The starting design was a 71-residue minibinder modelled against an acyl-CoA thioesterase.

Target sequence: MTLREQEIQRRTELSVTRVTKAVFPSTTNHHNTLFGGTALAWMDEVSFIAATRFCRLPLVTVSTDRIDFNHPIAAGSIVELVGRVVKVGNTSLKVEVEVFVESMSCDGREKAIHGLFSFVAIDDDKRPVPVLPGFAT

Starting binder: GPDLSHVRVVALLNKDGTPKSYIVFTKDGEFVARLTPREFNYFLSDPPPKTLEMRRVPGDLDEEEARAELR

The two are predicted to dock like this:
């Protein structure tokens, strides 16, 4: 394992981001399920936080995000969003966000939404820069 | 109607980075709608697509310009 690979592993572990929320009626549609746009906004935030914790550099989104909506999330659910860096390029990161759902009335949880978010580290002139300066690729 | 299980979306952003509107296409590039943020939130809610791909672009685009962003 190279020094770069060791640093990636260390930063990946330290940058995992978990956010827990209760789904209240104010965030649900007329079918008592969480608005998809609200879920997307939460995933955007978690992915940005995980990416920022990993590299501590200015970031932009430069590629198409992919979001898989597996099933609706009912009002009264507890959700946990987990953001994790899953790929590290020279100037880029990919962050996976998983949205897990549990009922407030029973045990167990299921993955309701999965998203993949891509970021590029930039300088003041918006040019791509290495995400791990000082570590050889 | 059109198959909306897989959609590709261009989010058009205000200068402050907040979404102004969304242009929605089928996976094959057929135009579906231009939506406000409120309409888009509803679009994702009943039923949501199985998959969504999104590109975020500052400014405003017409339908053809938005389609080009997805290539």
């Amino acid at each position: 394992m190279t020094l770069r690979e060791q640093e990636i592993q260390r930063r990946t572990e330290l940058s995992v981001t978990r956010v827990t929320k209760a789904v209240f009626p104010s965030t649900t549609n007329h079918h008592n399920t969480l608005f998809g746009g609200t879920a997307l906004a939460w995933m955007d935030e978690v992915s940005f936080i995980a990416a920022t914790r990993f590299c501590r550099l200015p970031l932009v989104t430069v590629s198409t995000d992919r979001i898989d909506f597996n099933h609706p999330i009912a009002a009264g659910s507890i959700v946990e969003l987990v953001g994790r860096v899953v790929k590290v390029g020279n100037t880029s990161l990919k962050v996976e966000v998983e949205v897990f759902v549990e009922s407030m009335s029973c045990d167990g949880r299921e993955k309701a939404i999965h998203g993949l978010f891509s970021f590029v580290a930039i300088d003041d002139d918006k040019r791509p820069v290495p995400v791990l300066p000082g570590f050889a690729t | 109607g059109p198959d909306l299980s897989h959609v590709r979306v261009v989010a058009l952003l205000n200068k402050d980075g907040t979404p102004k509107s969304y242009i929605v296409f089928t996976k094959d590039g057929e135009f579906v709608a231009r939506l406000t943020p409120r309409e888009f939130n509803y679009f994702l809610s009943d039923p949501p697509p199985k998959t969504l791909e999104m590109r975020r672009v500052p400014g405003d685009l017409d339908e053809e310009e938005a389609r080009a962003e997805l290539r």

The binder's fourth strand lay along a target strand, with backbone hydrogen bonds from K50, L52 and M54 to target F69, I67 and D65. Its first helix, carrying N41, L44, S45 and D46, rested against target N29, H31 and F35 through T38. Between helix and strand, P48 and P49 leaned on target F69. All structures and binding effects here were predicted by computation, not measured at the bench.

Each mutant was made from, and compared with, the working design, meaning the best so far. Mutations always refer to the binder.

## Mutant 1: L52R

L52, on the strand, packed against target I67 and F69 and made a backbone hydrogen bond to I67. Arginine caused a large predicted loss. The mutant could not be placed on the target with confidence, probably because this greasy patch offered nothing to compensate a charge.

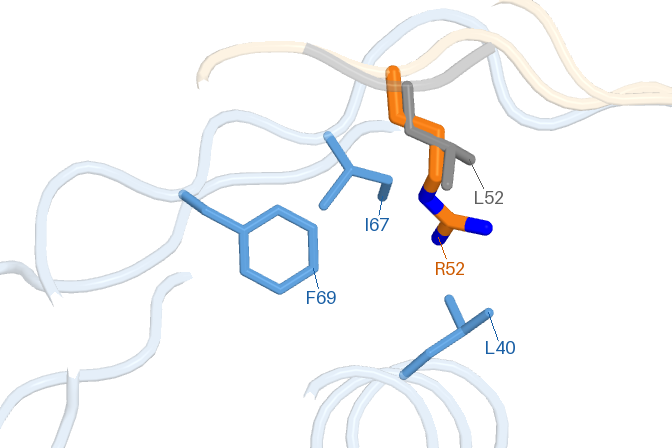
L52R beside target L40, I67 and F69, with the old side chain gray, the new one orange and target residues blue. Dashes in these pictures mark polar contacts in a single prediction; the text goes by what most predictions agree on, which may be fewer bonds.

## Mutant 2: T51E

The neighboring T51 only grazed target R66, I67 and D68. With glutamate there, predicted binding was reduced. E51 formed a salt bridge with target R66 but also came close to target D68, and that repulsion may have outweighed the attraction.

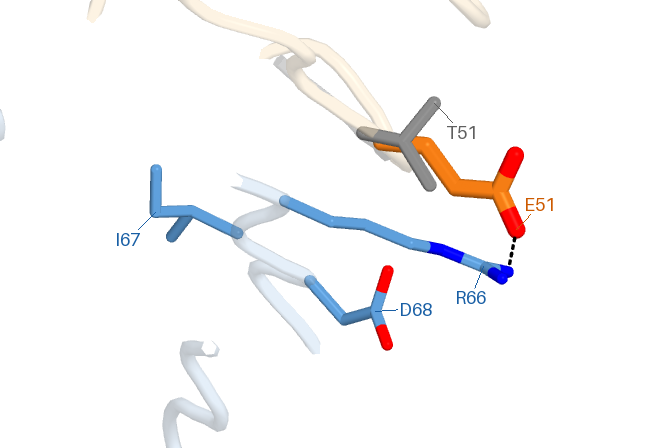
T51E with target R66, I67 and D68.

## Mutant 3: N41D

On the helix, N41 packed against target F35 and G37 and hydrogen-bonded to the backbone of G37 and T38. Aspartate left predicted binding essentially unchanged, so N41 stayed. D41 merely brushed target F35 and G37. Elsewhere, R55 settled against target S63 and P49 came off target F69. The contacts did not clearly explain why losing the hydrogen bonds cost so little.

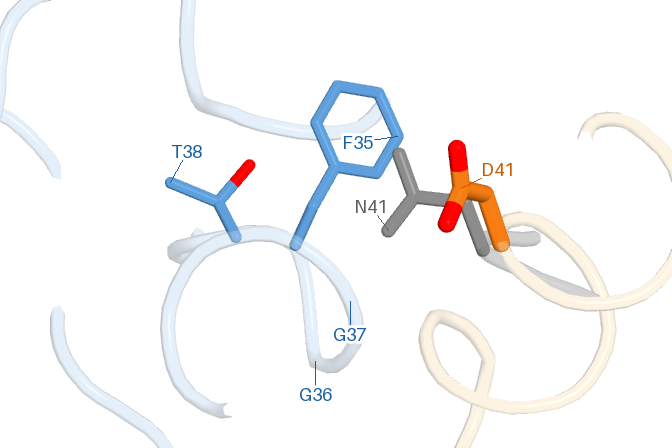
N41D with target F35 through T38.

## Mutant 4: N41I

Isoleucine next replaced the same asparagine, with its hydrogen bonds to target G37 and T38. This mutation was expected to hurt. I41 kept only the packing on target F35, and S45 stopped packing on target N29. A branched, nonpolar side chain likely fitted poorly against the polar backbone there.

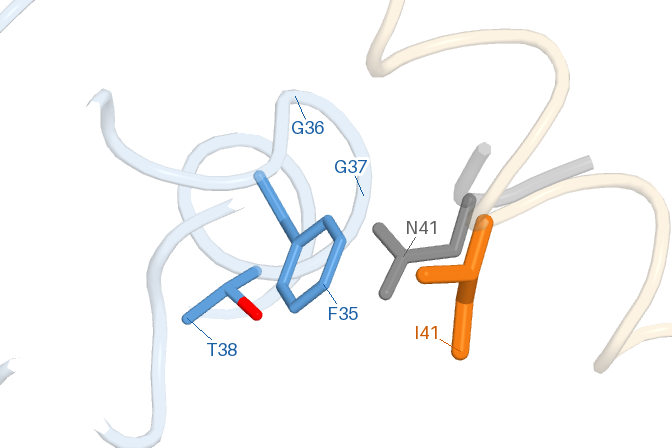
N41I with target F35 through T38.

## Mutant 5: R56K

R56, on the strand, formed salt bridges with target D44 and D65. Lysine improved predicted binding, and this mutant became the working design. K56 kept the bridge to target D44, gave up D65 and packed against target T61. Its smaller charged group may have fitted better, even with one partner fewer.

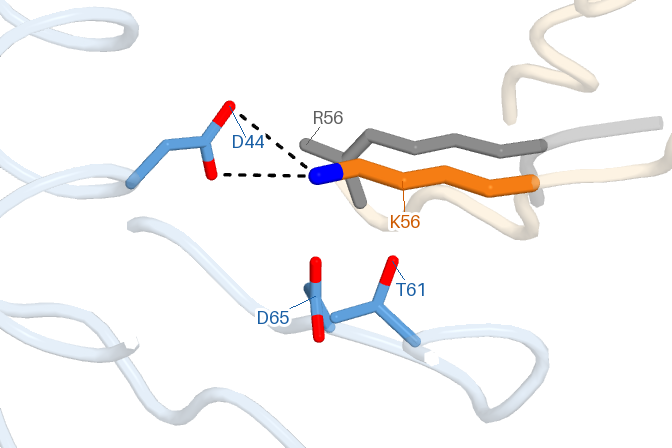
R56K with target D44, T61 and D65.

## Mutant 6: T51L

In the R56K design, T51 packed on target R66 and hydrogen-bonded to target D68. Predicted binding fell sharply with leucine. No reliable binding arrangement emerged. Together with T51E, this suggested that a small, neutral, polar side chain suited the space beside these opposite charges. Threonine also favors strand geometry.

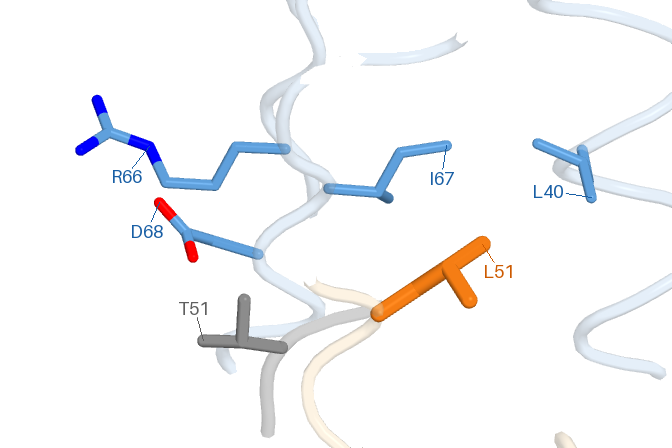
T51L with target L40, R66, I67 and D68.

## Mutant 7: M54K

M54 paired with target D65 through its backbone and, in the starting design, had also packed on target L40. Lysine was expected to hurt badly. The mutant's position on the target was uncertain. Although D65 is acidic, that contact did not involve the side chain, so the new charge was probably aimed at the hydrophobic L40.

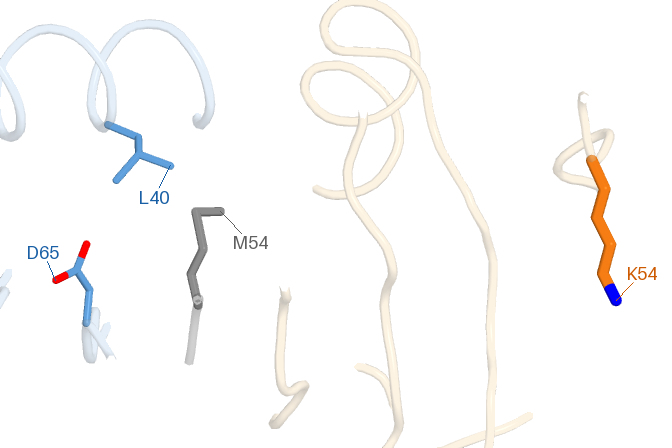
M54K, laid onto the earlier design's pose, with target L40 and D65.

## Mutant 8: D46N

D46, at the end of the helix, hydrogen-bonded to and packed against target H31. Swapping it for asparagine gave a predicted loss. N46 made only glancing contact with target H30 and H31. Since the two side chains are nearly the same shape, the carboxylate was probably the better partner for histidine.

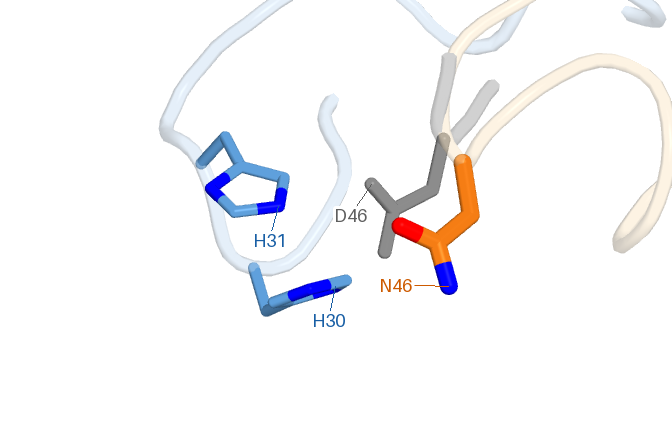
D46N with target H30 and H31.

## Mutant 9: N41Q

N41 now packed on target F35 and G37 and hydrogen-bonded to the G37 backbone. Lengthening it to glutamine reduced predicted binding. Q41 kept the packing but hydrogen-bonded to target T38 instead. The extra methylene may have carried the amide past its best position.

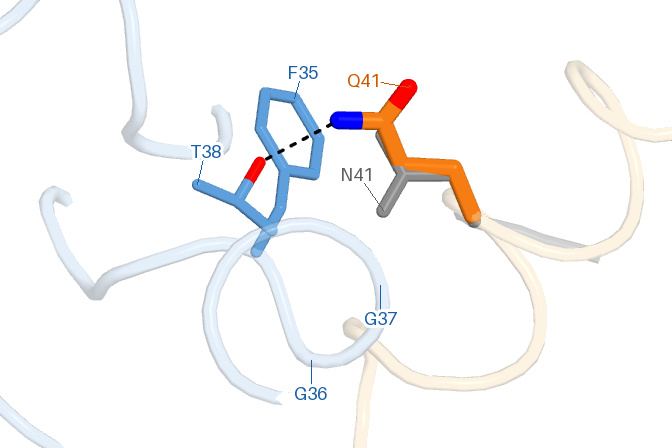
N41Q with target F35 through T38.

## Mutant 10: R55K

R55, on the strand, lay in light contact with target S63 and T64. Lysine brought a predicted gain and joined R56K in the working design. K55 itself only skimmed target V62, S63 and T64. M54 regained its packing on target L40, while D46 stopped packing on target H31 and K56 left target T61. Any benefit was probably indirect, perhaps from a reseating of the strand.

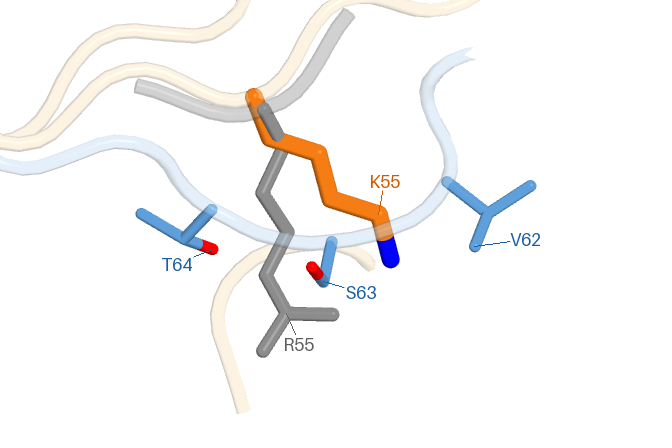
R55K with target V62, S63 and T64.

## Mutant 11: P49M

P49, in the loop, was by now scarcely in contact with target F69. Methionine was expected to hurt. M49 did pack against target F69 and N70, and L44 also reached F69, but P48 lost its hold on that ring. The added contacts may not have repaid the loss of proline's rigidity.

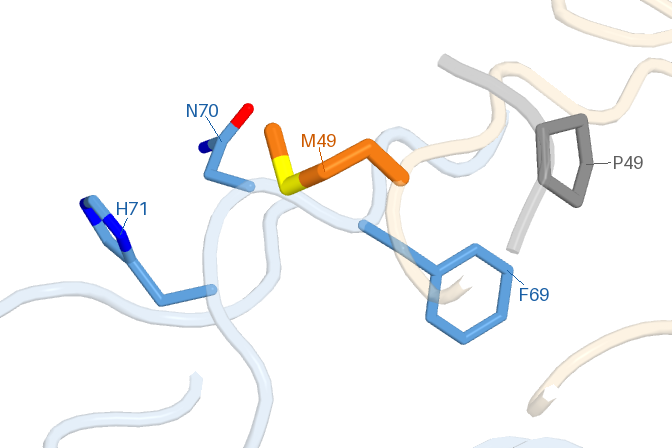
P49M, with the old binder laid onto the new pose, beside target F69, N70 and H71.

## Mutant 12: E53R

E53, on the strand, packed against target T64 and formed a salt bridge with target R66. Reversing its charge produced a large predicted loss. R53 sat close to target R66, and T51 lost both its packing on R66 and its hydrogen bond to target D68. Repulsion between the arginines likely disturbed the neighboring contacts too.

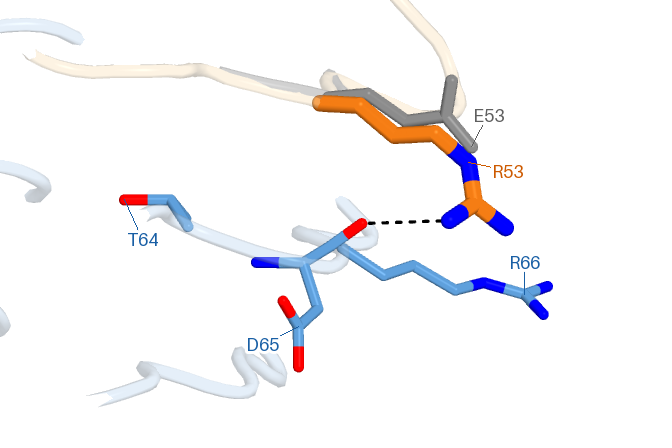
E53R with target T64, D65 and R66.

## Mutant 13: P48D

The loop residue P48 rested on target F69. With aspartate, predicted binding was greatly reduced. D48 found no lasting contact with the target, although L44 picked up packing on F69. A charged side chain is a poor substitute for proline against an aromatic ring, and the loop may also have lost its shape.

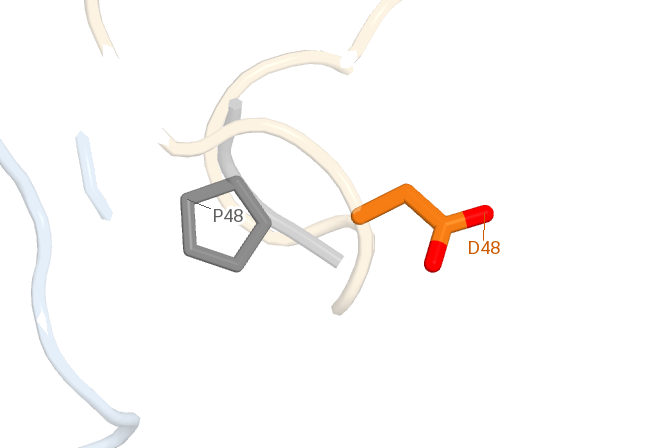
P48D, with the old binder laid onto the new pose and no target residue near enough to draw.

## Mutant 14: N41D

Aspartate returned in the design carrying both lysines, where N41 packed on target F35 and hydrogen-bonded to the G37 and T38 backbone. Predicted binding was reduced. D41 kept the F35 and G37 contacts but lost T38. Along the helix, Y42 and L44 gained packing on target H30 and F69, while on the strand L52 and M54 came off target I67 and L40. That loosening could explain why a previously neutral mutation now carried a cost.

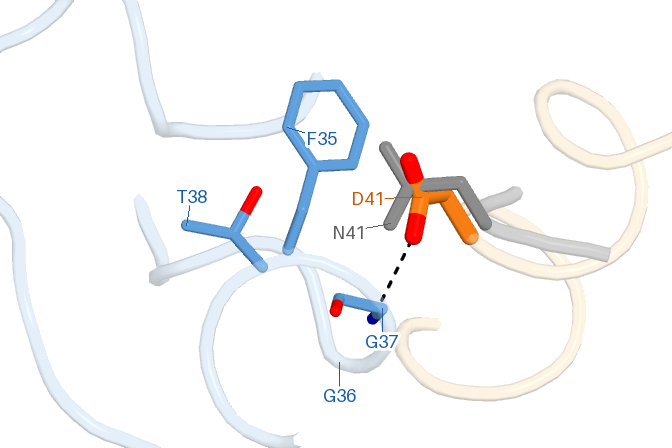
N41D in the design with both lysines, beside target F35 through T38.

## Mutant 15: N41Q

Glutamine was also retried against those same N41 contacts with target F35, G37 and T38. The result was a large predicted loss. Q41 packed on target G37 and hydrogen-bonded to T38, but lost F35 and the bonds to the target backbone, while L44 gained contact with G37. Again the longer amide seemed to overreach.

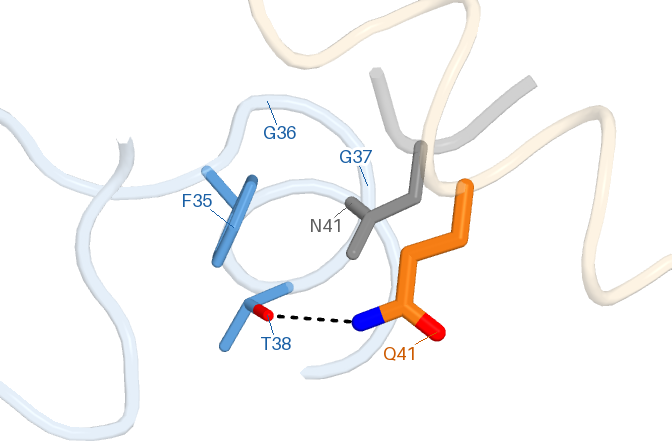
N41Q in the design with both lysines, beside target F35 through T38.

## Mutant 16: P47N

P47, just after the helix, had no consistent contact with the target. Asparagine improved predicted binding and was carried forward. N47 made no lasting contact either, but K56 recovered its salt bridge to target D65. S45 now reached target N29 with its side chain instead of its backbone and lost its hydrogen bond to target G36, while P48 came off target F69. A freer loop may have let helix and strand settle better, though the contacts alone did not explain the gain.

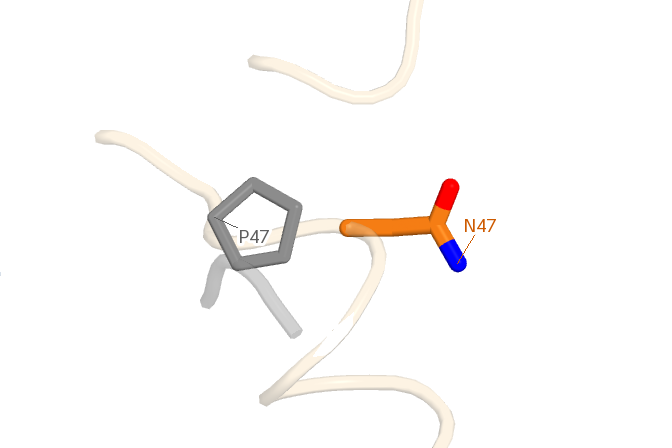
P47N, with no target residue near enough to draw.

## Mutant 17: E53H

In this working design, E53 packed on target T64 without a salt bridge to R66. Histidine made no appreciable difference to predicted binding, so glutamate stayed. H53 packed against both target T64 and R66. A mostly neutral side chain was apparently acceptable here, suggesting that E53R suffered more from added positive charge than from losing the acid.

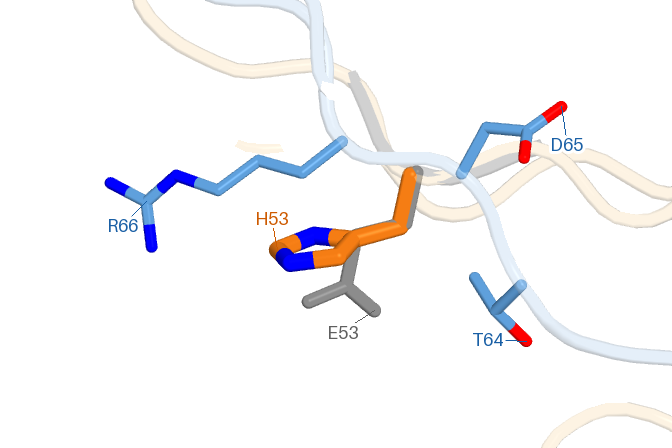
E53H with target T64, D65 and R66.

## The resulting design and the target's preferences

The best design was mutant 16, which combined P47N, R55K and R56K. Its predicted binding was greatly improved over the start, and its interface was modelled with confidence.

Final binder: GPDLSHVRVVALLNKDGTPKSYIVFTKDGEFVARLTPREFNYFLSDNPPKTLEMKKVPGDLDEEEARAELR

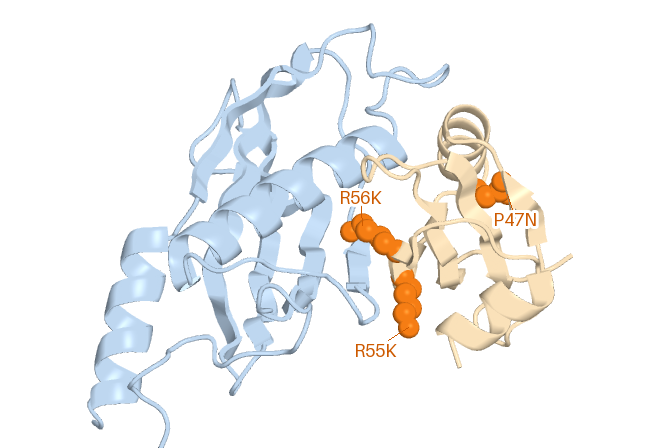
The whole final complex, with the target pale blue, the binder pale orange and side chains that differ from the start as orange spheres.

The predictions favored a binder strand paired with the target through the backbone of positions 50, 52 and 54. Along it, they favored hydrophobic L52 and M54 facing the target's L40, I67 and F69 surface, small polar T51 beside target R66 and D68, and glutamate or histidine at 53. Lysine was preferred to arginine at 55 and at 56, where it paired with target D44 and D65.

On the helix, the predictions favored a short amide at 41 for the target backbone at G37, and aspartate at 46 near target H30 and H31. F40, Y42, L44 and S45 also contacted the target in the final model but were never varied. In the loop, asparagine was preferred at 47, while the prolines at 48 and 49 outperformed the one replacement tried for each.

The things to avoid, by these predictions, were positive charge at 52, 53 or 54, acid at 48 or 51, leucine at 51, and longer or nonpolar side chains at 41.